# Reshaping a minibinder against ribosomal protein bL25

The starting design is a 64-residue minibinder modelled against large ribosomal subunit protein bL25 from the Bacteroidota/Chlorobiota group. Every structure and binding outcome here is computed, not measured.

Target sequence: MSEITLNAAIRKNLGKRAKRLRTTGTVPGIYYGHGQTNIPVEMGELTLQPLYRTTATHVINLKLDDGSSHKCILRDVQFDPVTEKPLHFDLFGLNENEELILEIPVTVHGASKGVKDGGILQHILHKVRVSCLPKYIPDHIEVNVETLEINKSIHISDLIIPNVTILENEHSAVVAVVPPTILKEATPEVVAAEATVAEPEVIGKGKKPEEGTEGAPAEVKK

Starting design: DDYLYFPGARTYFFYKDGRDYLMYATRSRRIAYRIERRMLRFLGMPAERMFRRGRYYYVIFLRN

In silico complex, binder last:
């Protein structure tokens, strides 16, 4: 399990000043725990980035400017819908001797046999609710799909995570491989050849066909 | 092999012509653009293709 040590300041001027903080690269947030008094905090945007630019869960050693230290997790980040910059963050305090309930991201490991045979892997359950002590919080739940064949699924009951109690329905599917019918319906044959056919998209830079000369060794006229 | 979770979108992986793909499908145009932006900004992954078919928006990424 990974831990990150971060520094933050206790906010002294609350309310309308939050907007001005963001213009200086500082993001306002709040630290809270089980019935404890909330602590309004602020942190540099660059300091916050590793916590939300990841697919893993991190336990945070938060050091405040009053000398106190708190173990917590990033509970939420609110983003500006236009700039995608953080507006506010929530930190949830951990008690090392108490179990907590949190959601752990699920990641897929391996190249599925079913997918190699032309199937489509569907990632159905992306986060799993668990209960555990802070020291046992996993970074993520890795699901190995290498042997997963078409029309087969991996369910919650198939997951084994040491020292962690899973709070999801044991019959719920986590991942499944389905026949390629959904690919036909969902995409007009994702194959590049189809890109120029029924429904050409208007794209920005993600570009496709017209500039796709890159993906193509075409080199042609460039 | 990183990818992000987007509530309101379905996540698929498929293999075609020797390449591994990640596809998101959502009924929301806003979520589709959010997927494009966040995948690029957070993971450095530009969208390979983005299009609409029927009531769904699709955003496809090449995995490597």
């Amino acid at each position: 399990m990974s831990e990150i040590t971060l520094n933050a300041a206790i906010r002294k001027n609350l309310g309308k000043r939050a907007k001005r903080l963001r213009t200086t690269g500082t993001v306002p947030g709040i630290y809270y725990g089980h019935g404890q008094t909330n602590i309004p905090v602020e942190m540099g945007e660059l300091t916050l980035q590793p916590l939300y630019r990841t697919t893993a869960t991190h336990v945070i050693n938060l050091k405040l400017d009053d000398g106190s230290s708190h173990k917590c997790i990033l509970r939420d980040v609110q983003f500006d819908p236009v700039t995608e910059k953080p507006l506010h963050f929530d930190l949830f305090g951990l008690n090392e001797n108490e179990e907590l309930i949190l959601e752990i991201p699920v990641t897929v490991h391996g190249a599925s046999k079913g997918v190699k045979d032309g199937g489509i892997l569907q990632h159905i359950l992306h986060k799993v609710r668990v209960s555990c002590l802070p020291k046992y919080i996993p970074d993520h739940i890795e699901v190995n799909v290498e042997t997963l064949e078409i029309n087969k699924s991996i369910h919650i009951s198939d997951l084994i995570i040491p020292n962690v109690t899973i709070l999801e329905n044991e019959h719920s599917a986590v991942v499944a491989v389905v026949p390629p019918t959904i690919l036909k319906e969902a995409t007009p044959e994702v194959v590049a050849a189809e890109a120029t056919v029924a429904e050409p998209e208007v794209i920005g830079k993600g570009k496709k066909p017209e500039e796709g000369t890159e993906g193509a060794p075409a080199e042609v006229k460039k | 092999d990183d990818y992000l979770y987007f509530p309101g979108a379905r996540t698929y992986f498929f293999y075609k012509d020797g390449r591994d793909y990640l596809m998101y499908a959502t009924r929301s145009r806003r979520i589709a653009y959010r997927i494009e932006r966040r995948m690029l900004r957070f993971l450095g992954m530009p969208a390979e293709r983005m299009f609409r078919r029927g009531r769904y928006y699709y955003v496809i990424f090449l995995r490597n």

The binder's first strand pairs with a target strand, T11 and L13's eventual position, here F13, making backbone hydrogen bonds to target H123 and L121. Its helix lies against target Y52, R53, F79 and E84, while its later strands meet the target's C-terminal tail. Each design is compared with the parent sequence, the best so far.

## 1. R38F and I60T

Helix residue R38 rests on target F79 and forms a salt bridge with E84; binder I60, in strand 4, has no steady contact. Following these replacements, the binder is predicted to bind far more weakly. No reliable pose emerges. Losing the charge pair may matter, as may a polar threonine disturbing the fold.

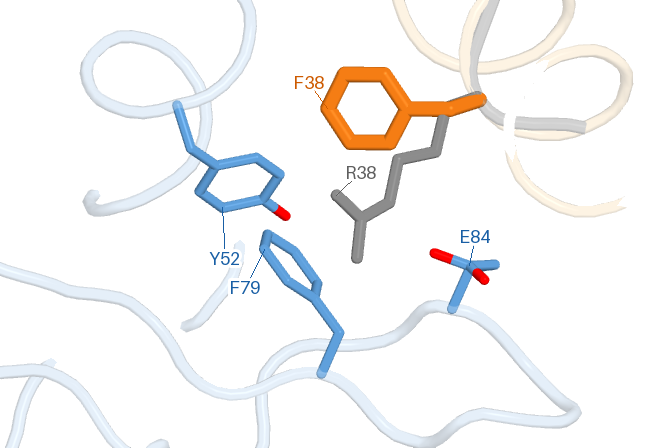
R38F laid onto the parent's pose near target Y52, F79 and E84, with the old side chain gray, the new orange and target residues blue. The close-ups each come from a single predicted structure, whose polar contacts are dashed; the description keeps to bonds found in a majority of the models.

## 2. Y5N and F13Y

Loop residue Y5 lies against target H126 and K127, and binder F13 against target V108 and L121. The predicted outcome is a loss of affinity. N5 hydrogen-bonds to target H126 but leaves K127. Y13 gains a hydrogen bond to target H123, while binder Y3 loses target H123 and V108 as the pose shifts. The new polar contacts apparently fail to repay those losses.

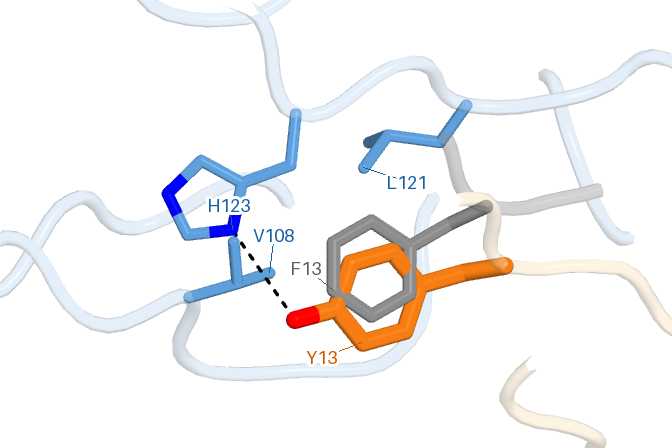
F13Y with target V108, L121 and H123.

## 3. Y12V and I60R

Y12, in the first strand, covers target I120 and Q122; binder I60 has no regular partner. Predicted affinity is severely compromised. V12 retains only target I120, and binder R60 finds no steady contact. Valine may be too short for this surface, though arginine could also unsettle the sheet.

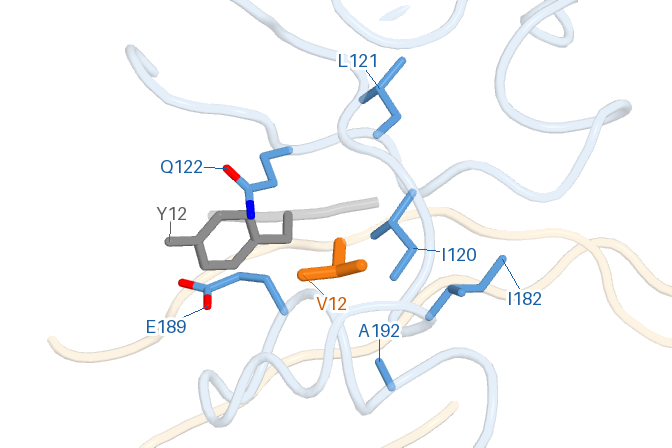
Y12V with target residues including I120, L121 and Q122.

## 4. F42N and Y58H

Helix residue F42 sits among target Y52, R53 and F79. Binder Y58, in strand 4, touches target A186 and hydrogen-bonds to its backbone. The pair is likely a major setback, and the complex cannot be placed with confidence. A small amide would plausibly be a poor substitute in an aromatic patch, but Y58H may contribute.

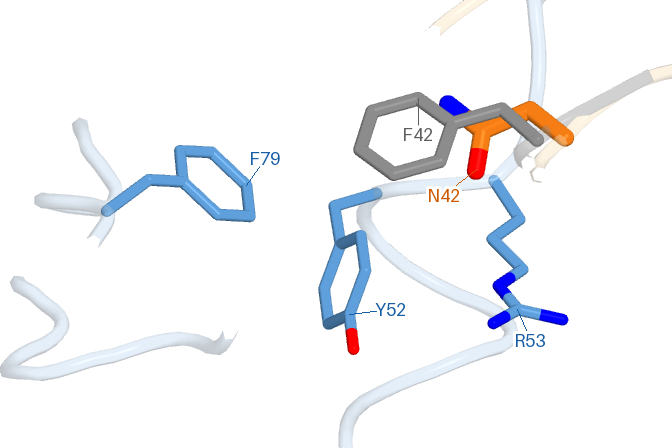
F42N laid onto the parent's pose beside target Y52, R53 and F79.

## 5. R49K and Y58L

R49, in strand 3, touches target A195, while binder Y58 engages target A186. With these replacements, modelled binding is weaker. K49 only grazes target E194 and V197; binder L58 still meets target A186, without the hydrogen bond. That missing bond may matter, although the shifted pose also separates binder Y15 from target K116.

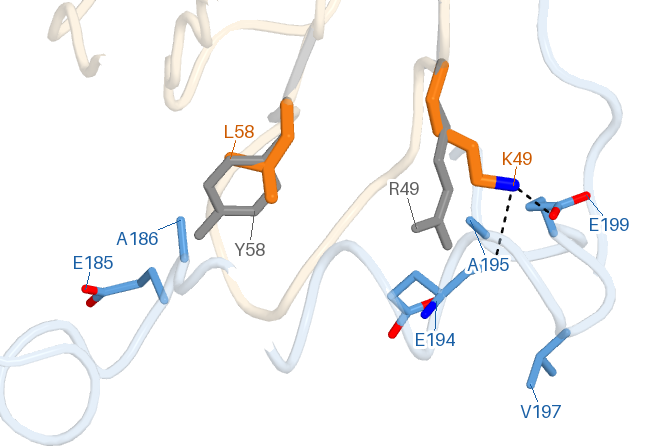
R49K and Y58L near target A186, E194, A195 and V197, with the old binder laid onto the new pose.

## 6. L22I and R55D

Neither L22, in strand 2, nor loop residue R55 steadily contacts the target. The prediction is a gain of affinity, and this design becomes the parent sequence. Both new residues also lack steady contacts, but the pose shifts: binder D1 now hydrogen-bonds to target T54 and the T55 backbone, while binder T11 loses its bond to target H126. The benefit seems indirect, perhaps through internal packing or reduced positive charge.

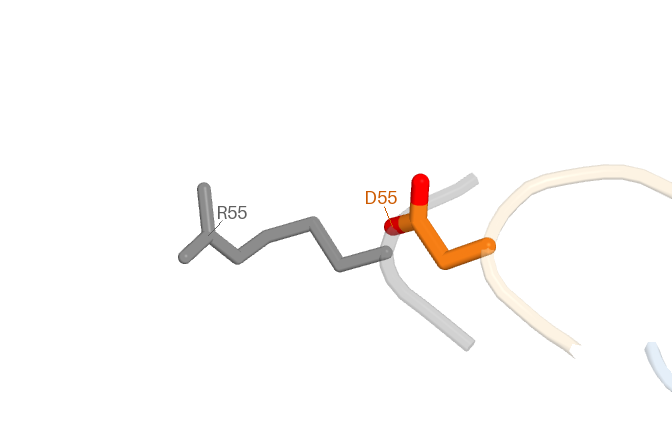
R55D, with no target residue near enough to draw.

## 7. L4R and Y12R

Loop residue L4 brushes target T54 and T55, and binder Y12 covers target I120 and Q122. Expected affinity is badly compromised, with no dependable pose. As with valine, losing the ring at position 12 is a plausible cause, though the added positive charge could also hurt.

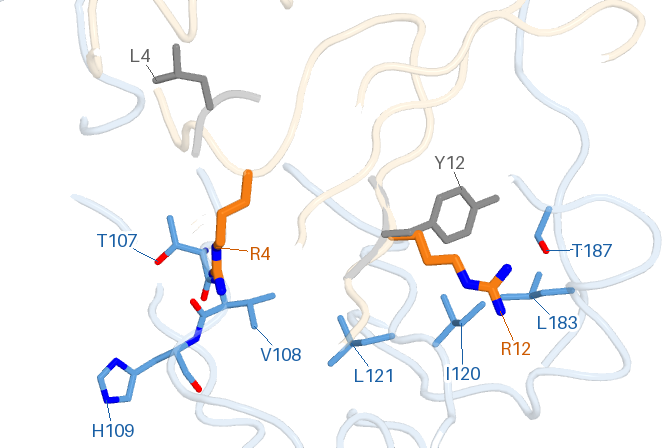
Y12R and L4R laid onto the parent's pose, with target residues including V108, I120 and L121.

## 8. L4F and M50E

L4 lightly touches target T54 and T55; binder M50, in strand 3, has no steady partner. These replacements are likely a setback. F4 merely grazes target T55, and binder E50 makes no lasting contact. Binder D1 loses its packing against target T54, and binder R41 its backbone hydrogen bond to target R53, suggesting a less favorable seating.

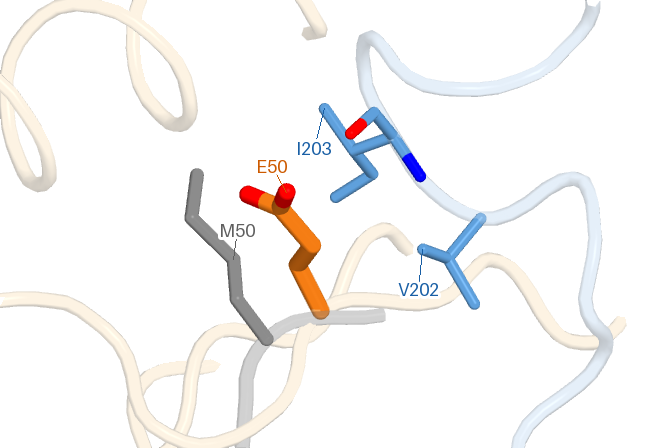
M50E near target V202 and I203.

## 9. R37S and F42L

Helix residue R37 forms a salt bridge with target E84 and hydrogen-bonds to the P81 backbone; binder F42 meets target Y52, R53 and F79. After both replacements, predicted binding is much weaker. S37 has no steady contact, and L42 keeps only target R53. The helix probably suffers from losing charge pairing and aromatic packing together.

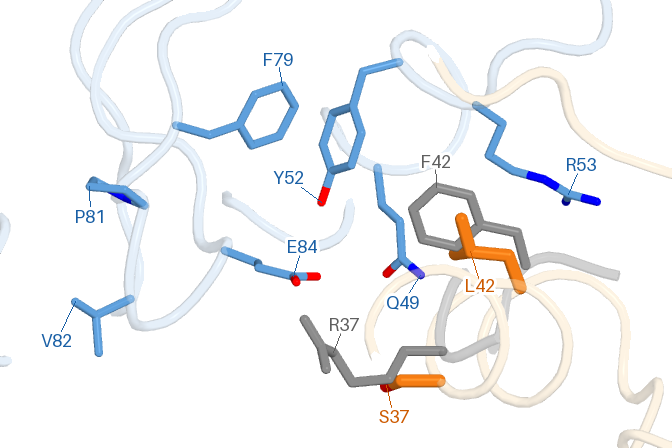
F42L and R37S with target residues including Y52, R53, F79, P81 and E84.

## 10. T11Q and Y33V

T11 pairs with the target's H123 backbone and nestles against H123 and H126; binder Y33, on the helix, has no steady contact. The computed outcome is a large loss of affinity. Q11 keeps those contacts and adds a hydrogen bond to target H123, while binder V33 skims target I203. These local contacts do not explain the loss, though binder D1 gives up bonds to target T54 and T55.

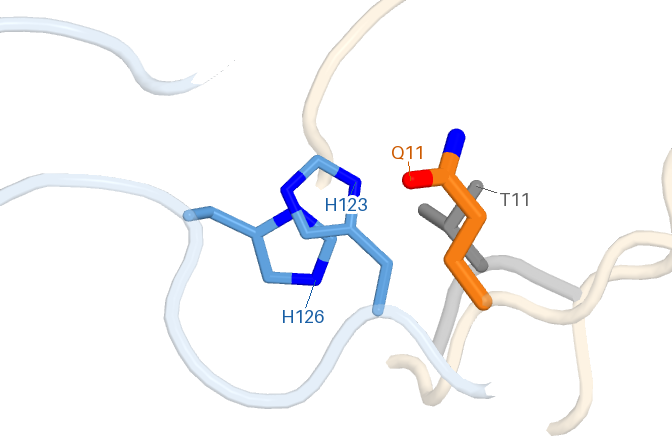
T11Q with target H123 and H126.

## 11. F13Y and M50F

F13 lies against target V108 and L121, while binder M50 lacks a steady partner. Predicted affinity is essentially unaltered, and the parent sequence stays. Y13 again hydrogen-bonds to target H123, and binder F50 reaches target I203, gains perhaps offset by contacts lost at binder D1. Tyrosine thus appears tolerable here, casting suspicion on Y5N in design 2.

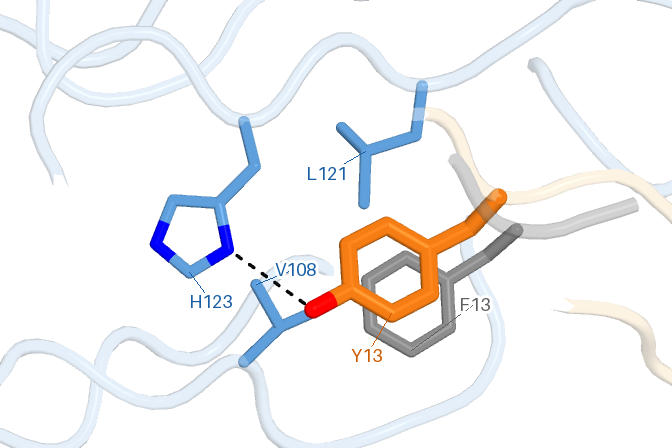
F13Y beside target V108, L121 and H123.

## 12. R10M and F42Y

R10, in the first strand, has no steady contact; F42 occupies the target's Y52, R53 and F79 patch. This design is likely a step backward. M10 finds no partner, and Y42 retains only target R53. The added hydroxyl may fit poorly, suggesting that an aromatic ring alone is insufficient.

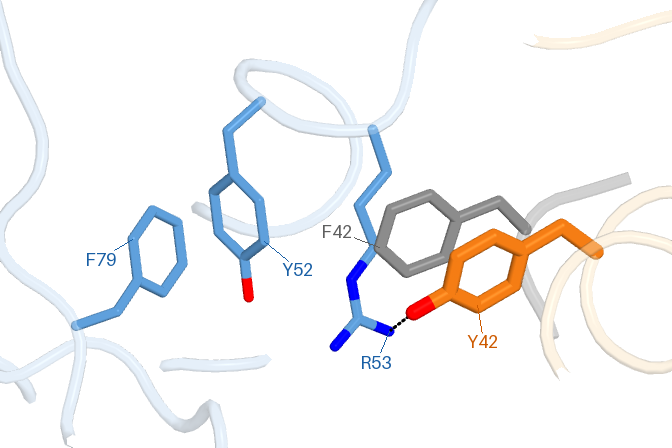
F42Y with target Y52, R53 and F79.

## 13. R38V and R41W

R38 contacts target F79 and E84, while the backbone of its helix neighbor R41 hydrogen-bonds to target R53. Following these replacements, the binder is expected to bind far more weakly. W41 leans on target R53, but binder V38 loses both partners. Valine has neither arginine's reach nor its charge, and a missing salt bridge would also fit the R38F result.

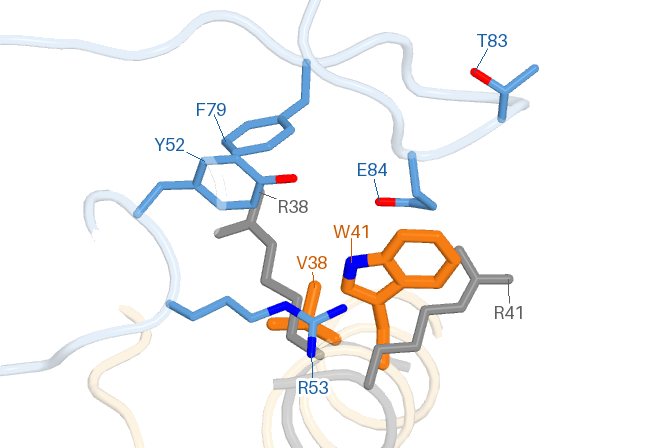
R41W and R38V with target residues including R53, F79 and E84.

## 14. R10K and F51R

R10 has no regular partner, and F51, in strand 3, rests on target V191. The predicted result is reduced affinity. K10 just brushes target Q122, binder R51 holds no steady contact, and binder D1 loses bonds to target T54 and T55. Trading a hydrophobic contact for a charge may be responsible.

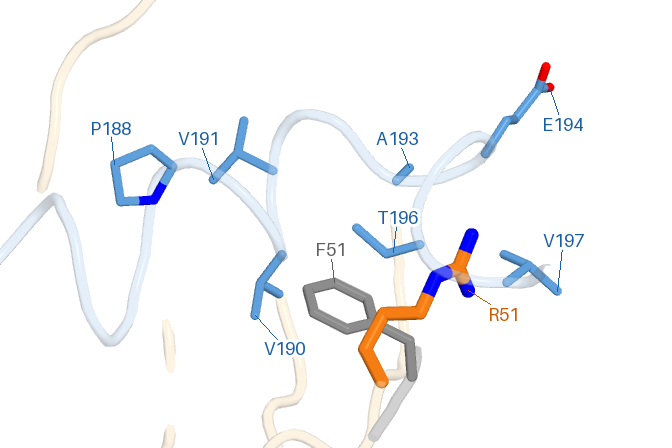
F51R with target residues including V190, V191 and E194.

## 15. F13L and Y56W

F13 touches target V108 and L121; binder Y56, in strand 4, has no steady contact. Modelled affinity is improved, and both replacements enter the parent sequence. L13 gives up target V108 but preserves packing and backbone pairing with L121. Binder W56 lies against target G215 and A216, and binder T11 regains its bond to target H126. The broad indole may supply useful surface while leucine maintains the strand pairing, but their contributions cannot be separated.

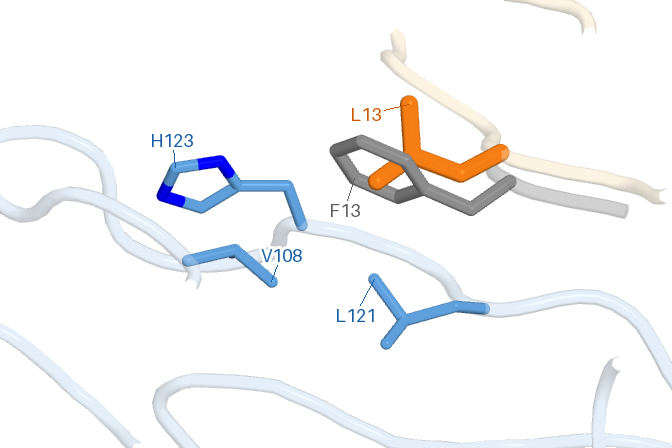
F13L with target V108, L121 and H123.

## 16. L40Y and L43R

On the helix, L40 has no steady contact and L43 grazes target R53. These replacements are likely a wash and are not kept. Y40 remains unengaged, while R43 hydrogen-bonds to the target's R53 backbone. Binder D1 loses its bonds to target T54 and T55, possibly cancelling the gain.

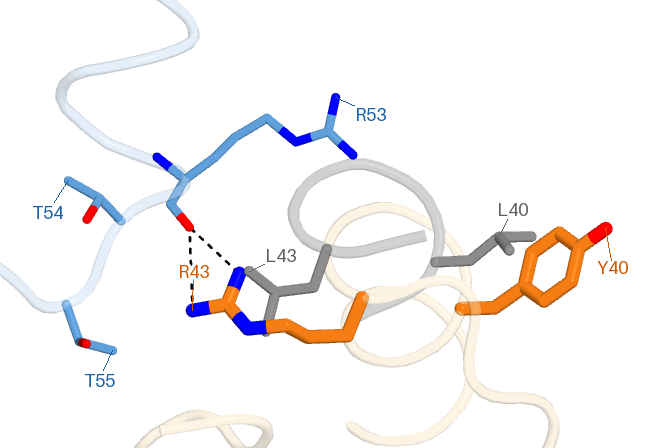
L43R and L40Y near target R53, T54 and T55.

## The final design and what the target favors

The best overall is design 15, carrying F13L, L22I, R55D and Y56W. Its interface is confidently modelled, and it is predicted to bind far better than the start.

Final sequence: DDYLYFPGARTYLFYKDGRDYIMYATRSRRIAYRIERRMLRFLGMPAERMFRRGDWYYVIFLRN

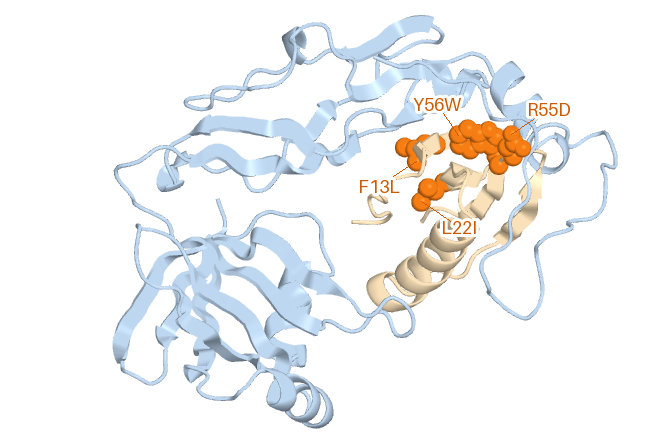
The final complex, with the target pale blue, the binder pale orange and side chains changed from the start as orange spheres.

Because replacements came in pairs, preferences at single positions are inferences. The predictions favor a binder strand paired with target L121 and H123, carrying threonine at 11, tyrosine at 12 and a largely hydrophobic residue at 13, where leucine suffices. Binder Y5 alongside covers target H126 and K127. On the helix, they favor arginines at 37 and 38 facing target E84, and phenylalanine at 42 against target Y52, R53 and F79. Tryptophan at binder position 56 may add packing against the tail, although contacts there vary with the pose.

The predictions argue against stripping the helix arginines of their charge, removing the ring at 12, or exchanging F42 even for leucine or tyrosine. They also give little reward for an extra hydrogen bond when existing contacts are lost along the way.